User: The target is an HTH hxlR-type domain-containing protein.

Target sequence: MLTQEELFGKCPYATAQRILSGKWAVVILHHLSEKKLRFNELQRLLPEITQATLTKQLRALEEYGVVNRTVYAQIPPKVEYDLSDIGKEFIEVLDSLKVWSDKYIAFCNSKDK

Starting minibinder: QFSYEDSPEIRAAFKRFARENGGKKAFMRLLFEEYDPGDYDILLMIARYIDLSKEEFERLFREYLASQ

In silico complex, binder last:
Amino acid sequence: MLTQEELFGKCPYATAQRILSGKWAVVILHHLSEKKLRFNELQRLLPEITQATLTKQLRALEEYGVVNRTVYAQIPPKVEYDLSDIGKEFIEVLDSLKVWSDKYIAFCNSKDK
Amino acid sequence: QFSYEDSPEIRAAFKRFARENGGKKAFMRLLFEEYDPGDYDILLMIARYIDLSKEEFERLFREYLASQ
């Protein structure tokens, strides 16, 4: 039986699960799909996230190659995050997730009746 | 491994930014809020260009992390 580590890069669902495993991964990718952002801009969009957690999840997404971190040579330096080329392919996934999530929300609201 | 050419002009530019933002320590605290905490090497590089000692930088950074 293959472990999760051994399935990475072999099973598409295990690969996606690993990349999206961070608590905030989908929401970070959503915000970066809309524009390039600096660290404090992301944190303001996600007020419940700690700096340590945001750092960890951005580094993981960067290590997977889904998010780019760019340091601009100016004074003082500017650091921005955006989606890589393969990360931009996730936008279609985000669109599908929204469709399903809207249905799930409607399902939850109907249970309150 | 991001760096600038070490020149009097670049040092003067950084020192001007520090003065315009309340002095060395106040300027570093503003940067701690704007940058990813994992940008330690960038923050330390900036501290060096404004003549903030490594000891003072480390103290300010520890204080900032403790306040989070």

Model: All structures and binding outcomes here are computer predictions, not measurements.

User: The first candidate is I10→V, in the binder's first helix, where I10 only grazes the target's I75. Is that a predicted gain, loss or neutral change for binding?

Model: A loss, so the starting design remains the current lead. The model cannot place this variant on the target with confidence. Valine is a little shorter than isoleucine, but such a marginal contact does not readily explain the result.

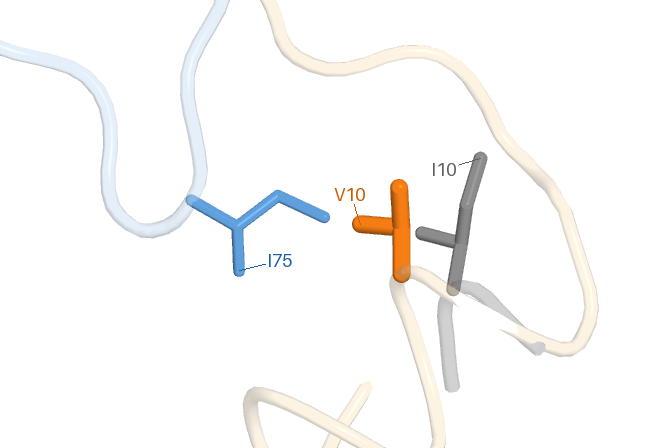
I10→V laid onto the earlier pose near target I75, with the old side chain gray, the new one orange and the target blue. Here and below, any dashes link polar atoms that lie close in one sampled model; the text counts only contacts that most of the models share.

User: In the same helix, F14 rests against the target's loop residues I75, P76 and P77. Which way does predicted binding move with F14→A?

Model: Downward, and no reliable bound arrangement emerges. Alanine is probably too short to cover this nonpolar stretch of the loop.

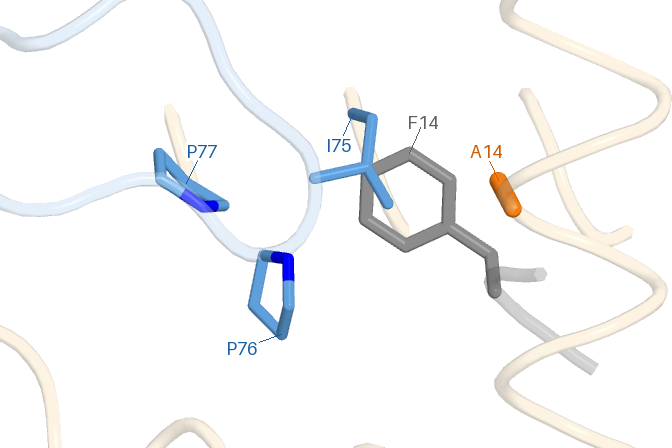
F14→A beside target I75, P76 and P77.

User: Binder loop residue Y4 lies against target A73, Q74, I75 and P77, and hydrogen-bonds to the Q74 backbone. Say we make Y4→G: is a gain, a loss or no real change expected?

Model: A loss. The binder's placement becomes uncertain. Glycine removes both the ring and its hydroxyl and makes the chain more flexible, any of which could loosen the hold on the target's loop.

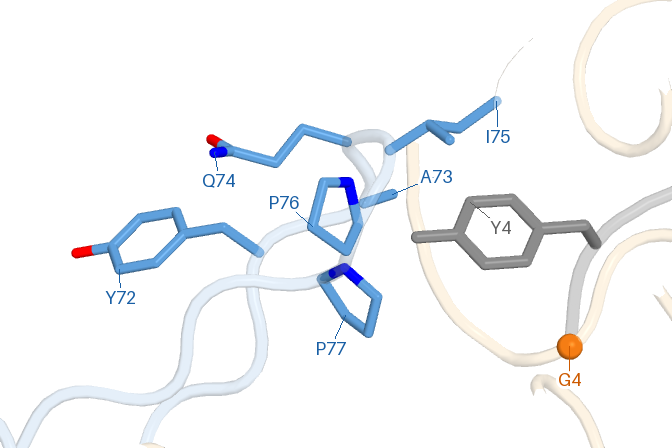
Y4→G laid onto the earlier pose, with target residues Y72 through P77.

User: Binder loop residue D36 touches target F39 and T55, forms a salt bridge with R59 and hydrogen-bonds to Y81. The binder's I46, in its third helix, touches target P77. How do D36→Y and I46→R together affect the computed favourability of binding?

Model: It goes down, and the model finds no convincing way to dock the binder. Tyrosine may crowd its site, or arginine may bring an unwelcome charge against the proline, but this candidate cannot separate the two effects.

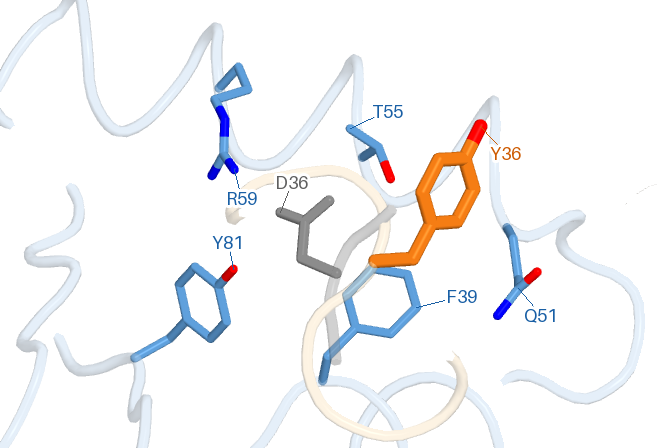
D36→Y laid onto the earlier pose, with target F39, Q51, T55, R59 and Y81.

User: D36→S alone replaces that same aspartate, beside target F39, T55, R59 and Y81. Is it predicted to bind more strongly or more weakly than the current lead?

Model: Far more strongly, and it becomes the current lead. Serine stays against F39 and hydrogen-bonds to T55, giving up the links to R59 and Y81. A small, neutral polar group may fit here more easily than a carboxylate, which is costly to strip of water.

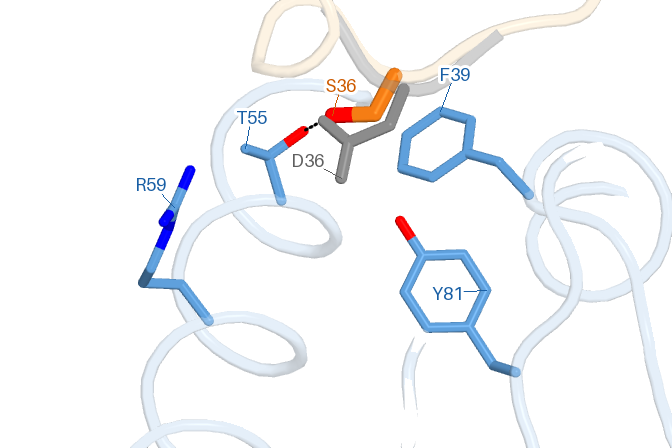
D36→S among target F39, T55, R59 and Y81.

User: E33, in the binder's second helix, brushes target N40 and Q51, while P37, in the following loop, sits against target F39 and Q51. Would you label E33→K with P37→K a predicted gain, loss or neutral change?

Model: A large loss, with no trustworthy bound structure. Losing proline may remove both a snug contact and the loop's stiffness, and added positive charge may be unwelcome near the target's arginines. Neither mutation can be blamed individually.

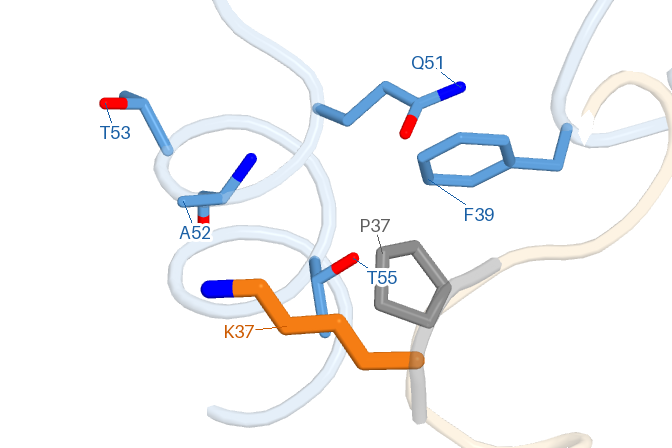
P37→K laid onto the earlier pose, with target F39, Q51, A52, T53 and T55.

User: Y64, in the binder's fourth helix, leans on target Q51 and hydrogen-bonds to it. In which direction does Y64→H shift modelled binding, if any?

Model: Upward, so H64 joins S36 in the current lead. Histidine keeps the hydrogen bond without the packing. Its smaller ring may meet Q51 more comfortably, though the contacts alone do not explain the gain.

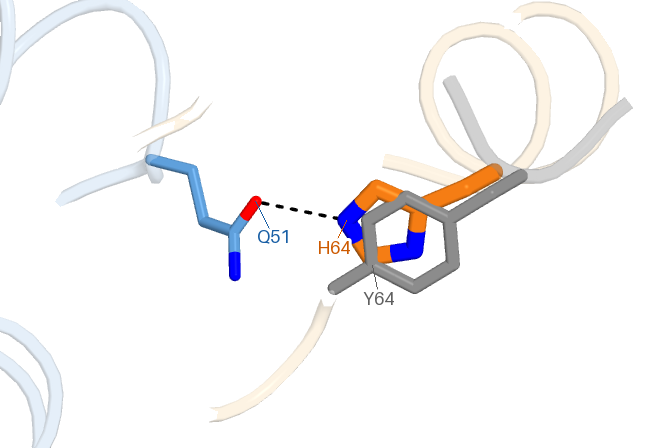
Y64→H beside target Q51.

User: In this lead, the binder's I10 packs against target I75. Suppose we make I10→V here: gain, loss or no real change in predicted binding?

Model: No real change, and the current lead keeps I10. Valine also reaches I75, so either branched side chain seems adequate here. The same mutation is a loss in the starting design, which shows how an outcome can depend on the rest of the binder.

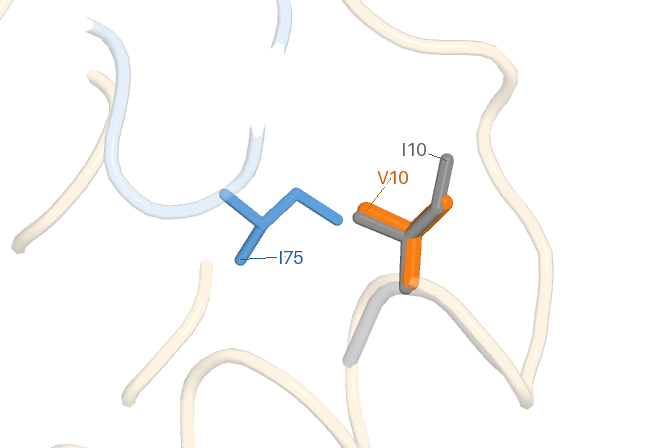
I10→V beside target I75.

User: In the binder's first helix, F14 covers target I75, P76 and P77, and F17 covers I75 and P76. What do F14→M and F17→L together do to the computed favourability of binding?

Model: It goes up, and both are carried forward. M14 and L17 each contact I75 and P76, and the binder's M45 now meets target P77. Slimmer hydrophobic side chains may settle around the loop better than the rings do, although neither mutation can claim the credit alone.

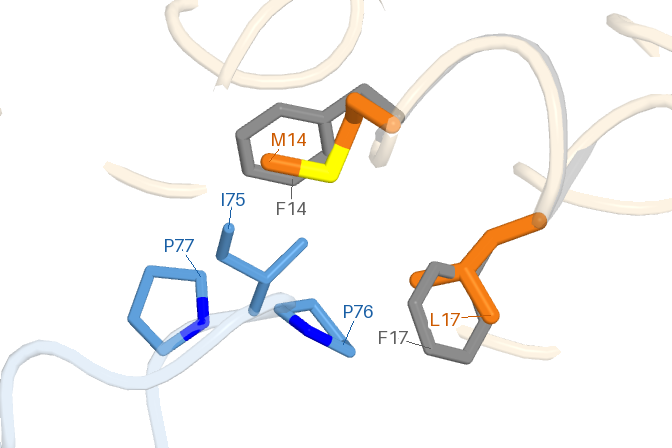
F14→M and F17→L with target I75, P76 and P77.

User: Binder loop residue F2 lies on target V71, A73 and P77. In the second helix, E34 shares a backbone-to-backbone hydrogen bond with target N40. Is a candidate with F2→K and E34→I expected to be stronger or weaker than the current lead?

Model: Weaker. K2 makes no lasting contact, whereas I34 keeps the backbone bond and adds packing against N40. Loss of the aromatic contact is the likelier cause, but the pairing leaves that unproven.

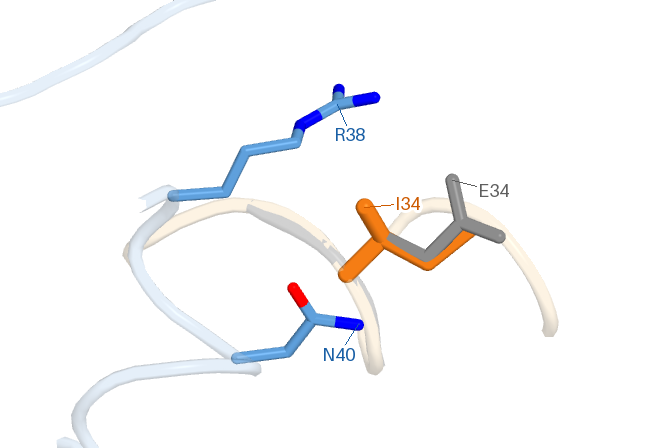
E34→I near target R38 and N40.

User: Binder loop residue Y35 rests on target P77 and V79 and hydrogen-bonds to the P77 backbone. Does Y35→V count as a gain, a loss or neutral in the predictions?

Model: A large loss. Valine only skims target F39, and both the E34 bond to target N40 and the M45 contact with target P77 disappear. Tyrosine's reach and hydroxyl probably anchor this region and support the contacts around it.

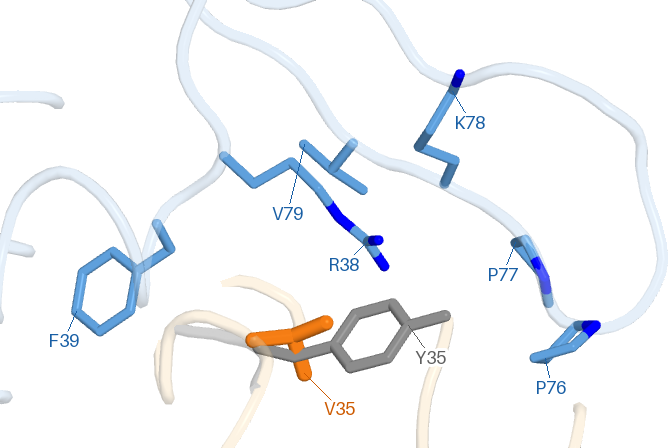
Y35→V with target R38, F39 and P76 through V79.

User: F32, in the binder's second helix, hydrogen-bonds through its backbone to target Q51. Where does predicted binding go with F32→D?

Model: Sharply downward. D32 has no stable target contact, and E34 loses its bond to target N40, although binder L31 now touches target P76 and binder Q68 bonds to target Q51. Since the original contact uses the backbone, the ring may matter for holding the binder's own shape, a job poorly suited to a charged side chain.

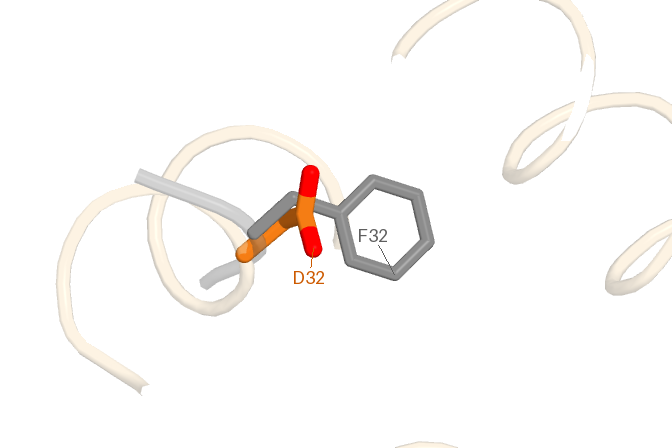
F32→D, with no target residue near enough to be drawn.

User: Back in the binder's loop, S36 touches target F39 and hydrogen-bonds to T55. Say we introduce S36→M: does the model give a gain, a loss or no real change?

Model: A large loss. Methionine makes only glancing contact with F39 and T55, and binder P37 shifts from target F39 to T55. Binder L31 replaces L17 against target P76, and the E34 bond to target N40 is lost. The long side chain, lacking serine's hydroxyl, probably fits poorly and displaces its neighbours.

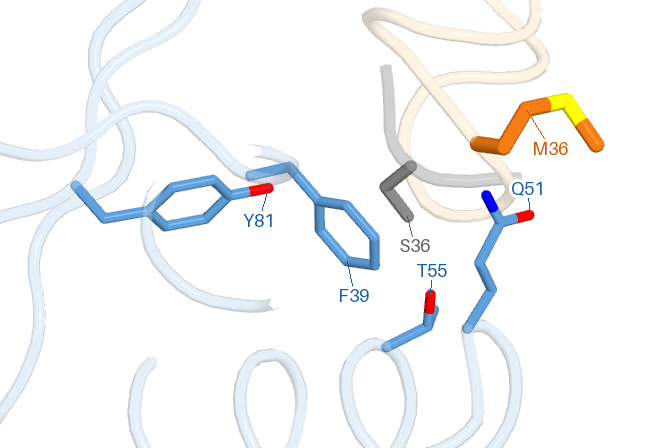
S36→M among target F39, Q51, T55 and Y81.

User: The binder's E33, in the second helix, scarcely reaches target N40 and Q51. How does E33→S affect the predicted favourability of binding?

Model: It is essentially unaffected, so the current lead keeps E33. Serine has equally faint contact with the same residues, suggesting that the glutamate contributes little to the interface.

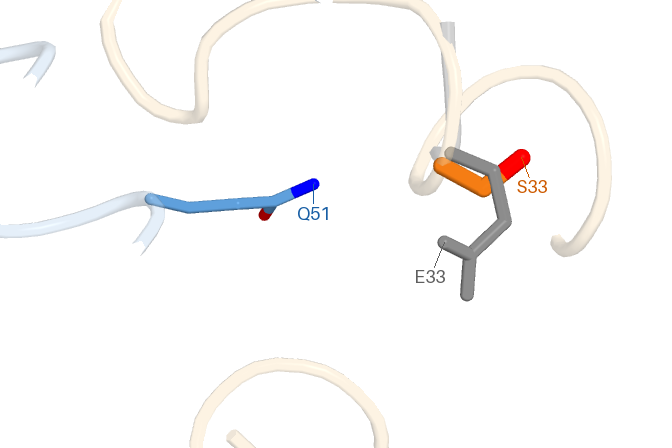
E33→S near target Q51.

User: L17, in the binder's first helix, contacts target I75 and P76, while binder loop residue G38 just brushes target T55 and R59. With L17→A and G38→D, is modelled binding stronger or weaker than in the current lead?

Model: Weaker. D38 gains packing against T55 and a salt bridge with R59, but A17 has no consistent contact, and binder Y35 and M45 stop packing against target P77. The lost hydrophobic cover may outweigh the new charge pair, or replacing glycine may strain the loop.

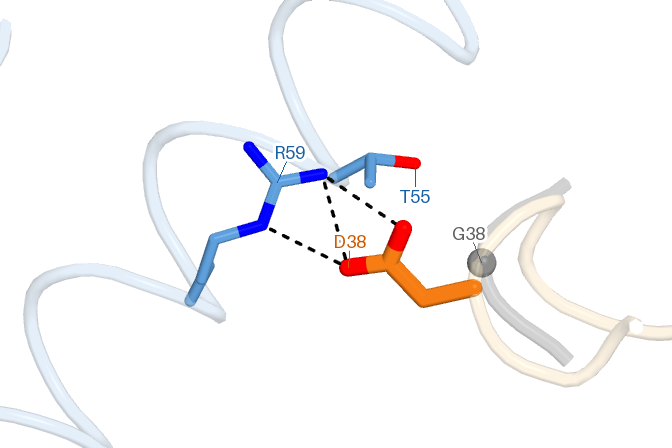
G38→D beside target T55 and R59.

User: S36→D returns the starting aspartate to the binder's loop, where serine touches target F39 and bonds to T55. Is the predicted label gain, loss or neutral?

Model: Loss, so S36 stays. Aspartate contacts target F39 and T55, hydrogen-bonds to T55 and Y81, and pairs with R59. Binder D39 also pairs with R59, while M45 leaves target P77. The richer polar network apparently fails to repay the cost of accommodating a charge here, in line with the earlier comparison of these residues.

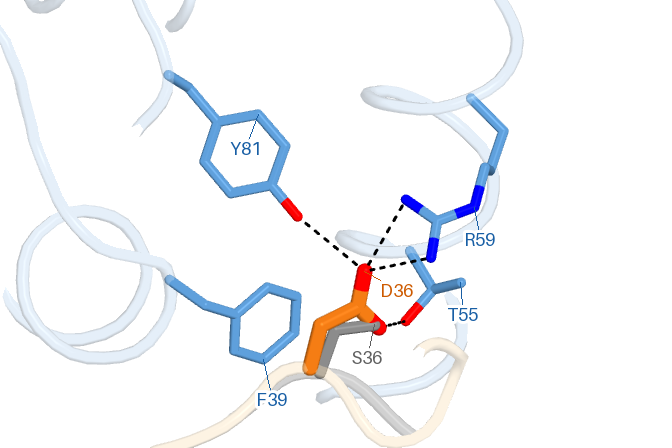
S36→D among target F39, T55, R59 and Y81.

User: Which design ranks best overall?

Model: The current lead, carrying F14→M, F17→L, D36→S and Y64→H. Its predicted binding is far better than that of the starting design, and its interface is modelled with confidence.

Its sequence: QFSYEDSPEIRAAMKRLARENGGKKAFMRLLFEEYSPGDYDILLMIARYIDLSKEEFERLFREHLASQ

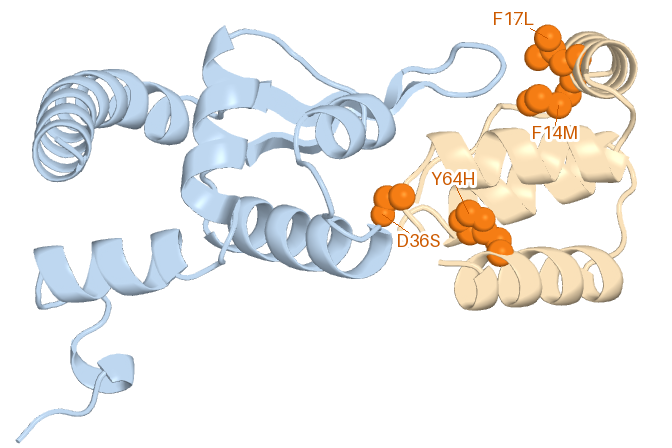
The whole final complex, with the target pale blue, the binder pale orange and side chains that differ from the start as orange spheres.

User: What does this target want from a binder?

Model: The predictions favour broad hydrophobic cover of the target's V71, A73, I75, P76 and P77. Binder Y4 and Y35 combine ring packing with hydrogen bonds to the target's backbone, and both do better than the smaller replacements tried. Binder positions 14 and 17 appear to need substantial nonpolar side chains, with methionine and leucine preferred as a pair over phenylalanines. F2, I10, A13, I42, M45 and I46 complete the cover.

Near target F39, T55 and Q51, the predictions favour a small, neutral serine at binder position 36, followed by P37, with histidine at 64 bonding to Q51. Binder F32 and E34 supply backbone hydrogen bonds to target Q51 and N40, respectively, and binder D39 pairs with target R69. In the improved designs, position 10 tolerates valine and position 33 serine.

The predictions argue against trimming binder positions 4, 14 or 35 to small residues, putting aspartate at 32, or placing methionine or aspartate at 36. Positive charges at 2, 33, 37 and 46 also look unfavourable, though each appears only in a paired mutation. Extra salt bridges to target R59 bring no net predicted benefit in these candidates, where they come with lost packing against the target's loop.